# Side-chain swaps in a minibinder against an isochorismatase

A lone methionine stood among the valines and phenylalanines of the target site, a largely helical surface with charged residues in its loops. The target sequence came from an isochorismatase of siderophore biosynthesis in Enterobacterales, and the binder was a 77-residue minibinder.

Target sequence: MDRHAEVSVFKAEELKSQLLEKFGMSDAEFDEHENLFDYGLDSVDVMALIGQLQTRGVQVSFVDMVREPTFGAWRKLIDAPH

Starting binder: SRDEKIAAIARKILKEKADELREKFKKYPDFTDEQKIMIGELFILKDLQAEGLITSPETTARFIGRLVEISREVLNQ

Structure prediction before any mutation:
Amino acid sequence: MDRHAEVSVFKAEELKSQLLEKFGMSDAEFDEHENLFDYGLDSVDVMALIGQLQTRGVQVSFVDMVREPTFGAWRKLIDAPH
Amino acid sequence: SRDEKIAAIARKILKEKADELREKFKKYPDFTDEQKIMIGELFILKDLQAEGLITSPETTARFIGRLVEISREVLNQ
Repeated sequence: MDRHAEVSVFKAEELKSQLLEKFGMSDAEFDEHENLFDYGLDSVDVMALIGQLQTRGVQVSFVDMVREPTFGAWRKLIDAPH
Repeated sequence: SRDEKIAAIARKILKEKADELREKFKKYPDFTDEQKIMIGELFILKDLQAEGLITSPETTARFIGRLVEISREVLNQ
């Protein structure tokens, strides 16, 4: 099937690790449906992440990421076709 | 109107945050002006949502254009 889906899942897990480290959370404490701004993310962080993703060939928009700022939603945006 | 009051609050919020954002922007010299404007927009939106002034997804989507304009005015002069 789609090998890019596997690569996107890998990048999504790396993103999750970065978020866990930033928030000082364990995987068990992390809720993929929680608003990431409530965990302490700010808008500079979001823009920096978009730049990282674009460097890796993942095109996501700032508006889409901030409309539903949860890891679950962001994983789906990262997995979506361009 | 309520929308005008929200816009005034948004402008005040960003003016109070502007120095902090400008310091953070120094760490990202490759951010474009449009990216900086979008960062300001989100900062305003998040704070308005926390204060309960913008609560629905529909209102959020409708207000984003206004917040972009406010962010541009405050951050670019």

Every structure and every effect on binding described here was computed, not measured. Each trial was compared with the parent, meaning the best design up to that point. Swaps were always in the binder, and target residues are identified as such.

## 1. Gln35Asn and Phe43Tyr

Both swaps lay in helix 2, where Gln35 rested against the target's Met47 and Phe43 grazed its Ser43. The predicted direction for binding was downward, and the parent stayed. The variant could not be placed reliably on the target, so neither the shorter amide nor the added hydroxyl could be singled out.

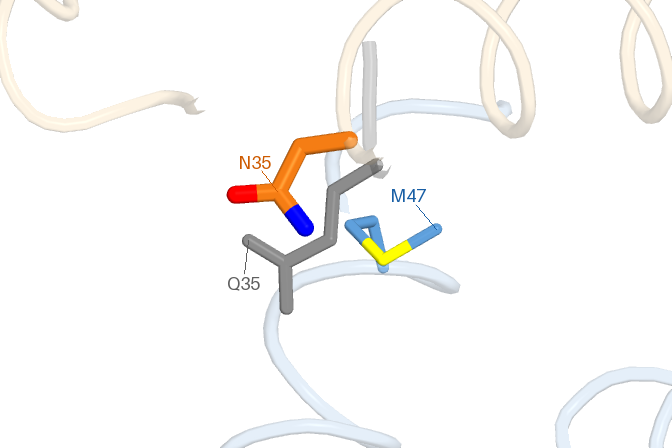
Gln35Asn beside the target's Met47, with the old side chain in gray, the new one in orange and the target in blue. Each close-up shows one of several predicted models, with close polar atoms joined by dashes; a bond that most other predictions lack is treated as absent in the text.

## 2. Leu42Val

Leu42, in helix 2, touched the target's Phe37, Ser43, Phe62 and Val66. Relative to the parent, Leu42Val made a far better predicted binder, which became the new parent. Valine kept the target's Ser43, Phe62 and Val66 as neighbors but no longer leaned on its Phe37. Still hydrophobic but one carbon smaller, it may have let the helix settle more comfortably into a crowded spot.

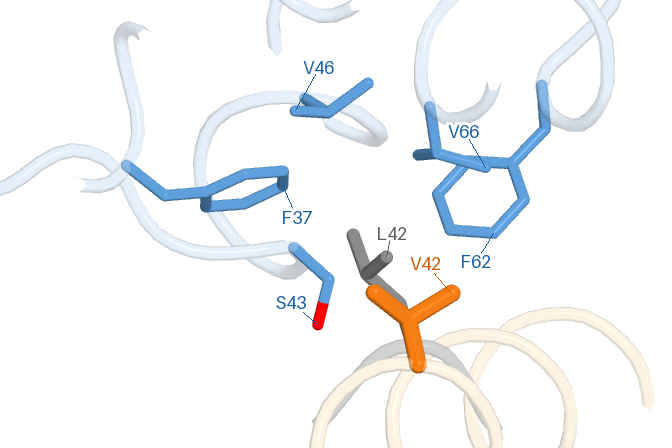
Leu42Val among the target's Phe37, Ser43, Val46, Phe62 and Val66.

## 3. Phe25Leu

Phe25, in helix 1, only brushed the target's Val44. Introducing Phe25Leu gave no real shift in predicted binding, and the swap was set aside. Leucine made the same glancing contact, suggesting that the ring contributed little. Elsewhere, Phe43 gained a backbone hydrogen bond to the target's Ser43 and contact with its Val44, while Lys46 hydrogen-bonded to the target's Phe37 backbone, all without net benefit.

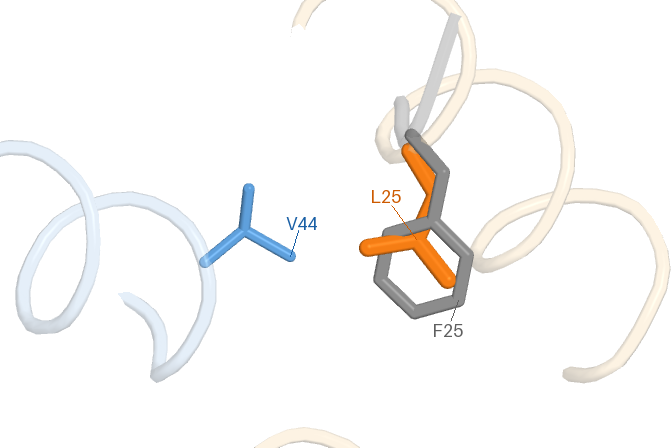
Phe25Leu near the target's Val44.

## 4. Ile39Val and Val42Leu

In helix 2, Ile39 lay across the target's Ser43, Val44 and Met47, with a backbone hydrogen bond to that serine. Val42 met the target's Ser43, Phe62 and Val66. When both swaps were made, predicted binding went down steeply, and the parent was kept. No dependable pose emerged. Restoring leucine undid the favorable swap of trial 2 and probably explained much of the loss, leaving the role of Ile39Val uncertain.

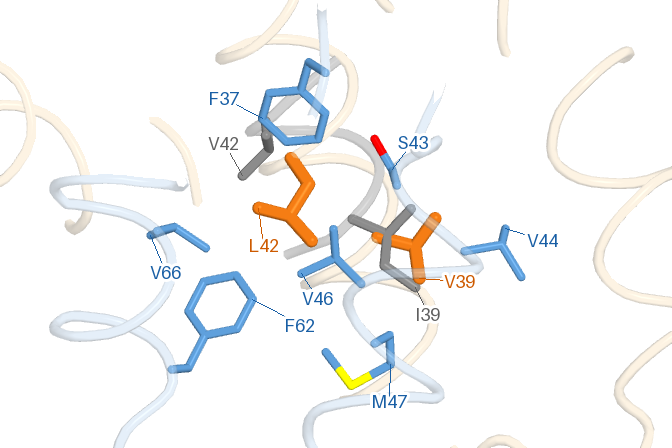
Val42Leu and Ile39Val with the target's Phe37, Ser43, Val44, Met47, Phe62 and Val66.

## 5. Gln35Thr, Phe43Leu and Lys46Gln

Along helix 2, Gln35 touched the target's Met47, Phe43 skimmed its Asp42 and Ser43, and Lys46 lay against its Phe37. For these swaps together, the computed direction of binding was sharply downward, and none was retained. The binder's placement was uncertain. Shortening several side chains on one helix might have thinned the interface, but their effects could not be separated.

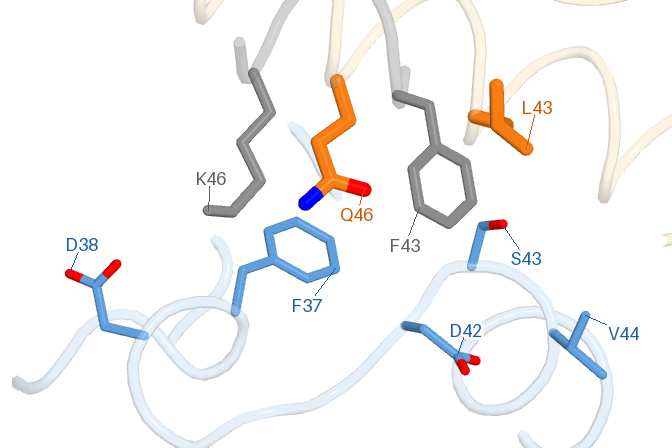
Lys46Gln and Phe43Leu near the target's Phe37, Asp42, Ser43 and Val44.

## 6. Tyr28Arg

Tyr28, in the loop after helix 1, covered the target's Val44 and Ala48. Compared with the parent, Tyr28Arg made a far poorer predicted binder and was dropped. With no trustworthy pose, the reason had to be inferred: small nonpolar side chains probably suited an aromatic ring better than a flexible, charged arginine.

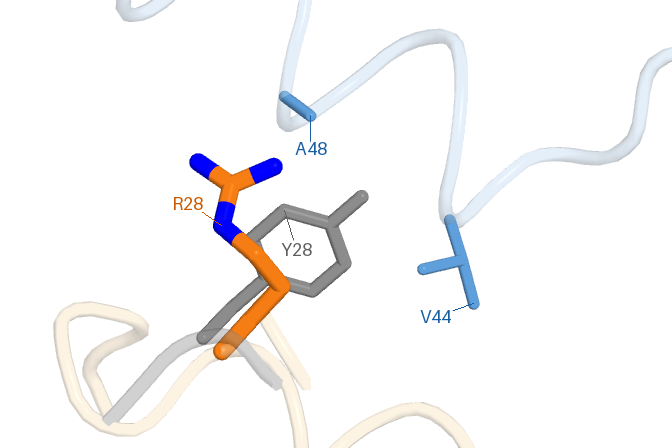
Tyr28Arg, laid onto the parent's pose, beside the target's Val44 and Ala48.

## 7. Phe25Ala, Ile39Val and Phe43Tyr

Phe25 lightly touched the target's Val44, and Phe43 its Asp42 and Ser43, while Ile39 sat against its Ser43, Val44 and Met47. Introducing the three swaps brought a large decline in expected binding, so the parent remained. The complex was too uncertain to explain the loss. Ile39Val and Phe43Tyr had each appeared in an unfavorable combination before, but neither had been tested alone.

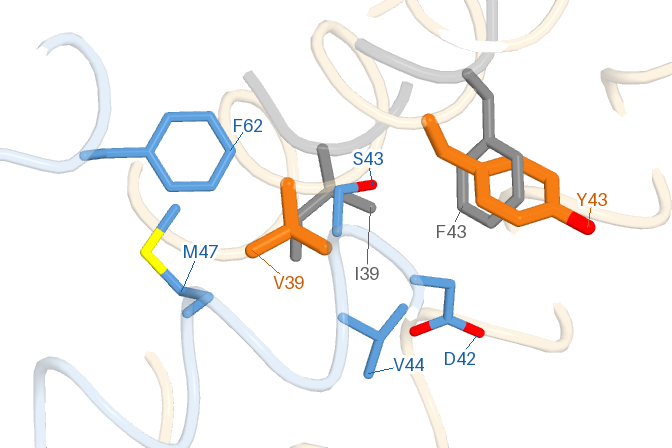
Ile39Val and Phe43Tyr, overlaid on the parent's pose, with the target's Asp42, Ser43, Val44, Met47 and Phe62.

## 8. Ile39His

This trial changed only Ile39, the neighbor of the target's Ser43, Val44 and Met47. With histidine there, modelled binding went far down, and the swap was discarded. No reliable arrangement was found. A rigid, polar ring plausibly fitted badly so close to the target helix, where its nitrogens may have lacked hydrogen-bonding partners.

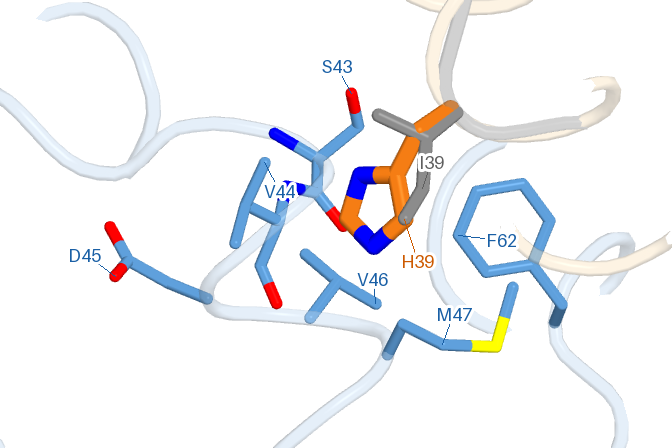
Ile39His, placed on the parent's pose, with target residues including Ser43, Val44 and Met47.

## 9. Glu41Gly and Asp47Ala

Neither Glu41 nor Asp47, both in helix 2, made lasting contact with the target. The predicted direction for binding after these swaps was strongly upward, and the variant became the parent.

The new residues made no lasting contact either, but the binder shifted. Phe31 reached the target's Val44, Val42 traded the target's Val66 for its Val46, and Leu45 took over the contact with that Val66. Tyr28 left the target's Ala48, and Ile39 lost its backbone hydrogen bond to the target's Ser43. Removing two carboxylates may have eased repulsion from an acidic target or altered how the binder's helices sat together. Neither swap could be credited alone.

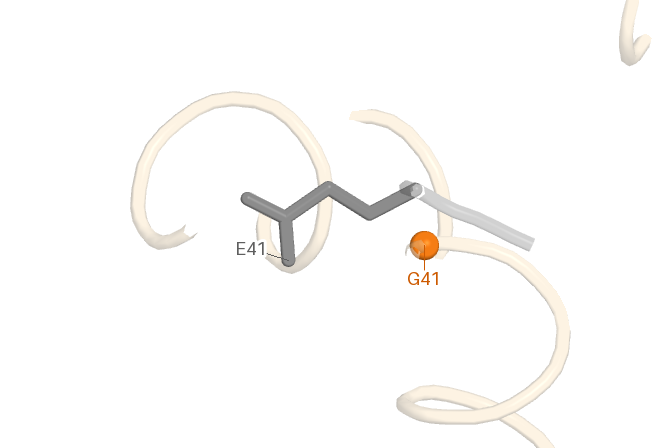
Glu41Gly, with no target residue near enough to be drawn.

## 10. Phe25Leu, Gln49Met and Phe63Leu

Gln49, in helix 2, hydrogen-bonded to the target's Asn35 and touched its Phe37. The binder's Phe25 in helix 1 and Phe63 in helix 3 had no consistent target contact. Relative to the parent, these swaps made a better predicted binder, and all were carried forward.

Met49 gave up the hydrogen bond but spanned the target's Phe37 and Pro69. Leu25 grazed the target's Val44, which Lys24 no longer touched, and Leu63 stayed out of the interface. Methionine's flexible, nonpolar chain likely suited those two rings, although the trial did not isolate it.

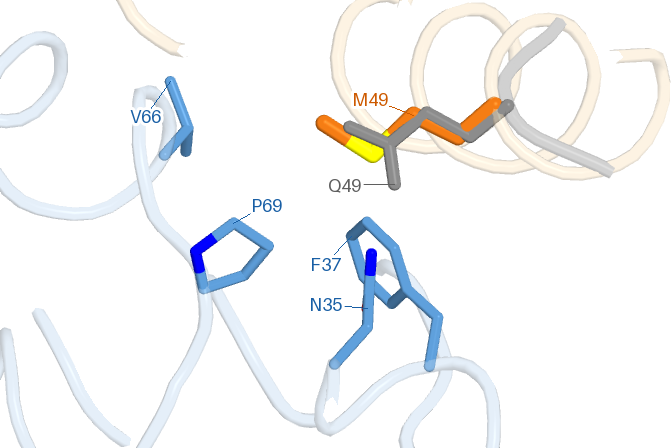
Gln49Met with the target's Asn35, Phe37, Val66 and Pro69.

## 11. Lys46Leu

Lys46 now lay along the target's Phe37 and hydrogen-bonded to the backbone of its Leu41. Introducing leucine produced a decline in predicted binding, and the parent stood. Leu46 touched the target's Phe37 and Asp42, but its side chain could donate no hydrogen bond. Met49 also lost the target's Pro69, and Pro57 the target's Glu68. Lysine apparently served two purposes, offering hydrocarbon to the ring and a charged tip to the polar loop.

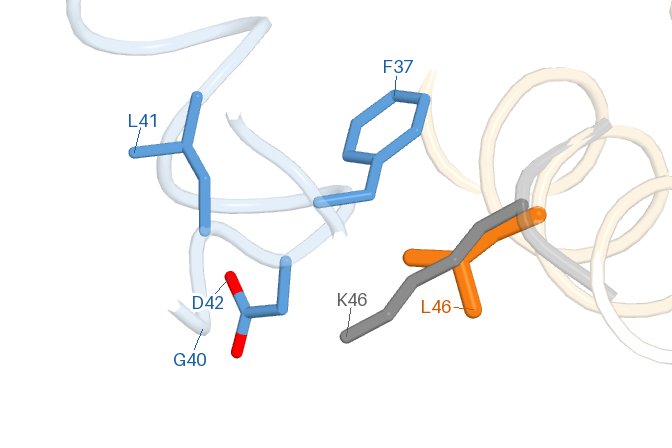
Lys46Leu beside the target's Phe37, Gly40, Leu41 and Asp42.

## 12. Met38Lys and Ile39Ala

Met38, in helix 2, bridged the target's Met47 and Phe62, while Ile39 covered its Ser43, Val44 and Met47. When both were swapped, predicted binding stayed about level, and the parent was retained.

Lys38 kept both of methionine's partners, presumably through its long hydrocarbon stem, and Ala39 lost only the serine. Gln35 left the target's Met47, Lys24 and Leu25 closed onto its Val44, and the binder's Lys27 came near the like-charged target Lys22. Gains and losses may have balanced.

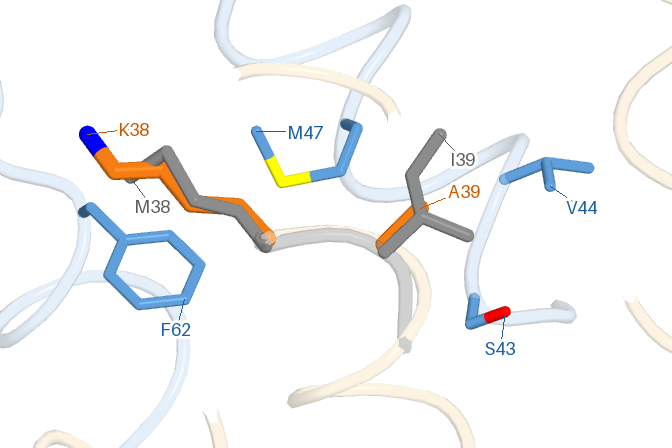
Ile39Ala and Met38Lys with the target's Ser43, Val44, Met47 and Phe62.

## 13. Met38Asp and Thr60Phe

Met38 contacted the target's Met47 and Phe62, and Thr60, in helix 3, met its Val66 and Arg67. The expected direction of binding was steeply downward, so neither swap was kept. The new contacts could not be established. A short carboxylate against nonpolar residues, a bulky ring in threonine's space, or both might have been responsible.

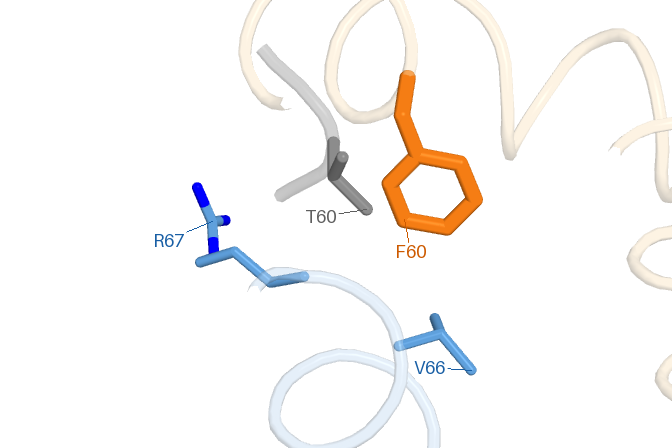
Thr60Phe beside the target's Val66 and Arg67.

## 14. Phe31Asp, Met38Ala and Ile39Val

The loop residue Phe31 covered the target's Val44, Met47 and Ala48. Met38 and Ile39 also touched that methionine, among their other partners. Against the parent, the three swaps made a much poorer predicted binder, which was not taken forward. It had no convincing pose. Stripping hydrophobic cover from the target's Met47 while adding a charge nearby was a plausible combined cause.

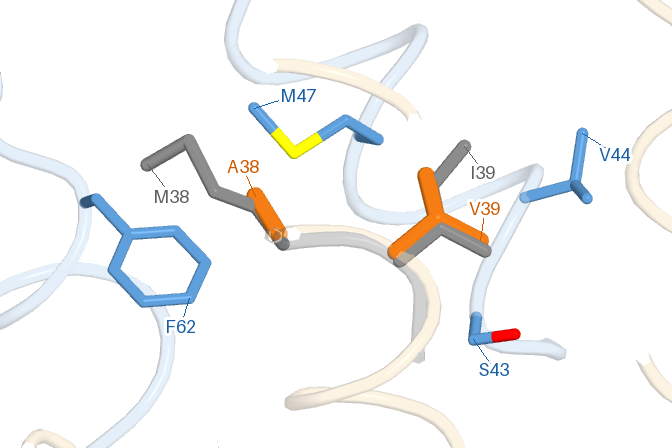
Met38Ala and Ile39Val, superimposed on the parent's pose, with the target's Ser43, Val44, Met47 and Phe62.

## 15. Ile39Thr

Ile39 still faced the target's Ser43, Val44 and Met47. Introducing threonine left computed binding essentially unchanged, and isoleucine stayed. Thr39 kept the same partners, although Phe31 lost the target's Val44 and Gln35 the target's Met47. Threonine branches as isoleucine does, and its modest polarity seemed acceptable. This tolerance cautioned against blaming the similarly shaped valine for the earlier combined losses.

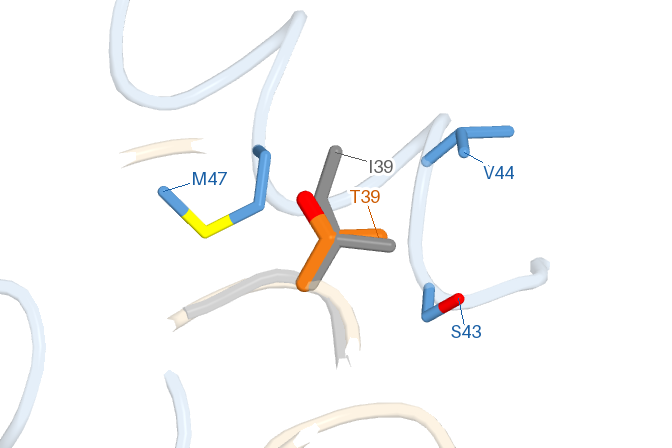
Ile39Thr against the target's Ser43, Val44 and Met47.

## 16. Leu25Phe, Leu45Ala and Pro57Ile

Leu25 brushed the target's Val44, Leu45 in helix 2 touched its Val66, and Pro57 in helix 3 rested on its Arg67 and Glu68. With all three swaps made, predicted binding fell a long way, and the parent held. No placement could be trusted. Alanine may have been too short to reach the target, or losing proline may have changed the start of helix 3, but the causes remained entangled.

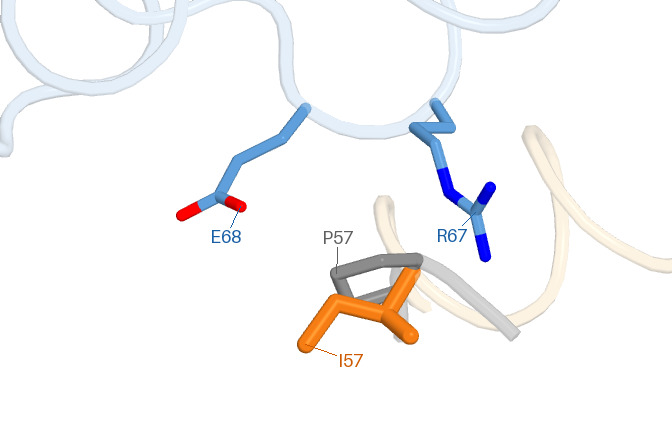
Pro57Ile, laid onto the parent's pose, near the target's Arg67 and Glu68.

## The resulting design

The best design came from trial 10 and was predicted to bind far better than the start, with a confidently modelled interface. It carried Phe25Leu, Glu41Gly, Leu42Val, Asp47Ala, Gln49Met and Phe63Leu.

Final binder: SRDEKIAAIARKILKEKADELREKLKKYPDFTDEQKIMIGGVFILKALMAEGLITSPETTARLIGRLVEISREVLNQ

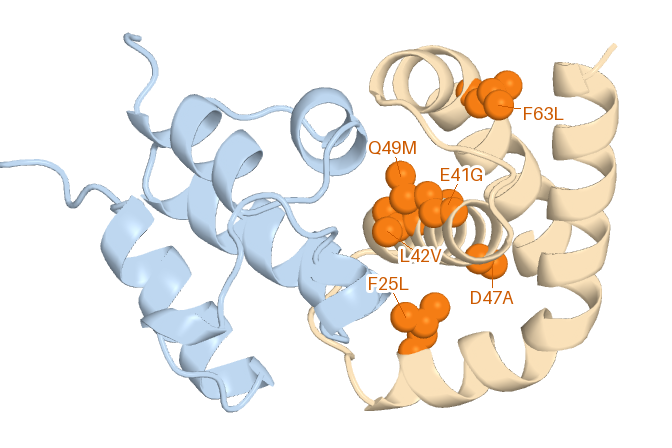
The whole final complex, with the target pale blue, the binder pale orange and the side chains that differ from the start as orange spheres.

## What this target wanted from a binder

The predictions favored a mostly nonpolar face on helix 2. Position 42 did better with compact valine than with leucine, finally sitting among the target's Phe37, Ser43, Val46 and Phe62. Position 46 favored lysine over leucine, probably because it could both touch the target's Phe37 and hydrogen-bond to the nearby backbone. Position 39 accepted isoleucine or threonine, and also alanine when position 38 held lysine in place of methionine. Methionine at 49 and uncharged residues at 41 and 47 were favored as parts of combinations.

Around this helix, the aromatic Tyr28 and Phe31 covered the target's nonpolar patch at Val44, and Lys24 formed a salt bridge with its Asp42. Leu45, with Pro57, Thr60, Ile64 and Val68 of helix 3, lined the target's stretch from Phe62 to Glu68, though none was varied alone.

The clearest things to avoid, according to the predictions, were arginine at binder position 28, histidine at 39, and leucine at 42 or 46. Aspartate at 31 or 38, facing the target's Met47, also looked unfavorable, although that evidence came only from combined swaps.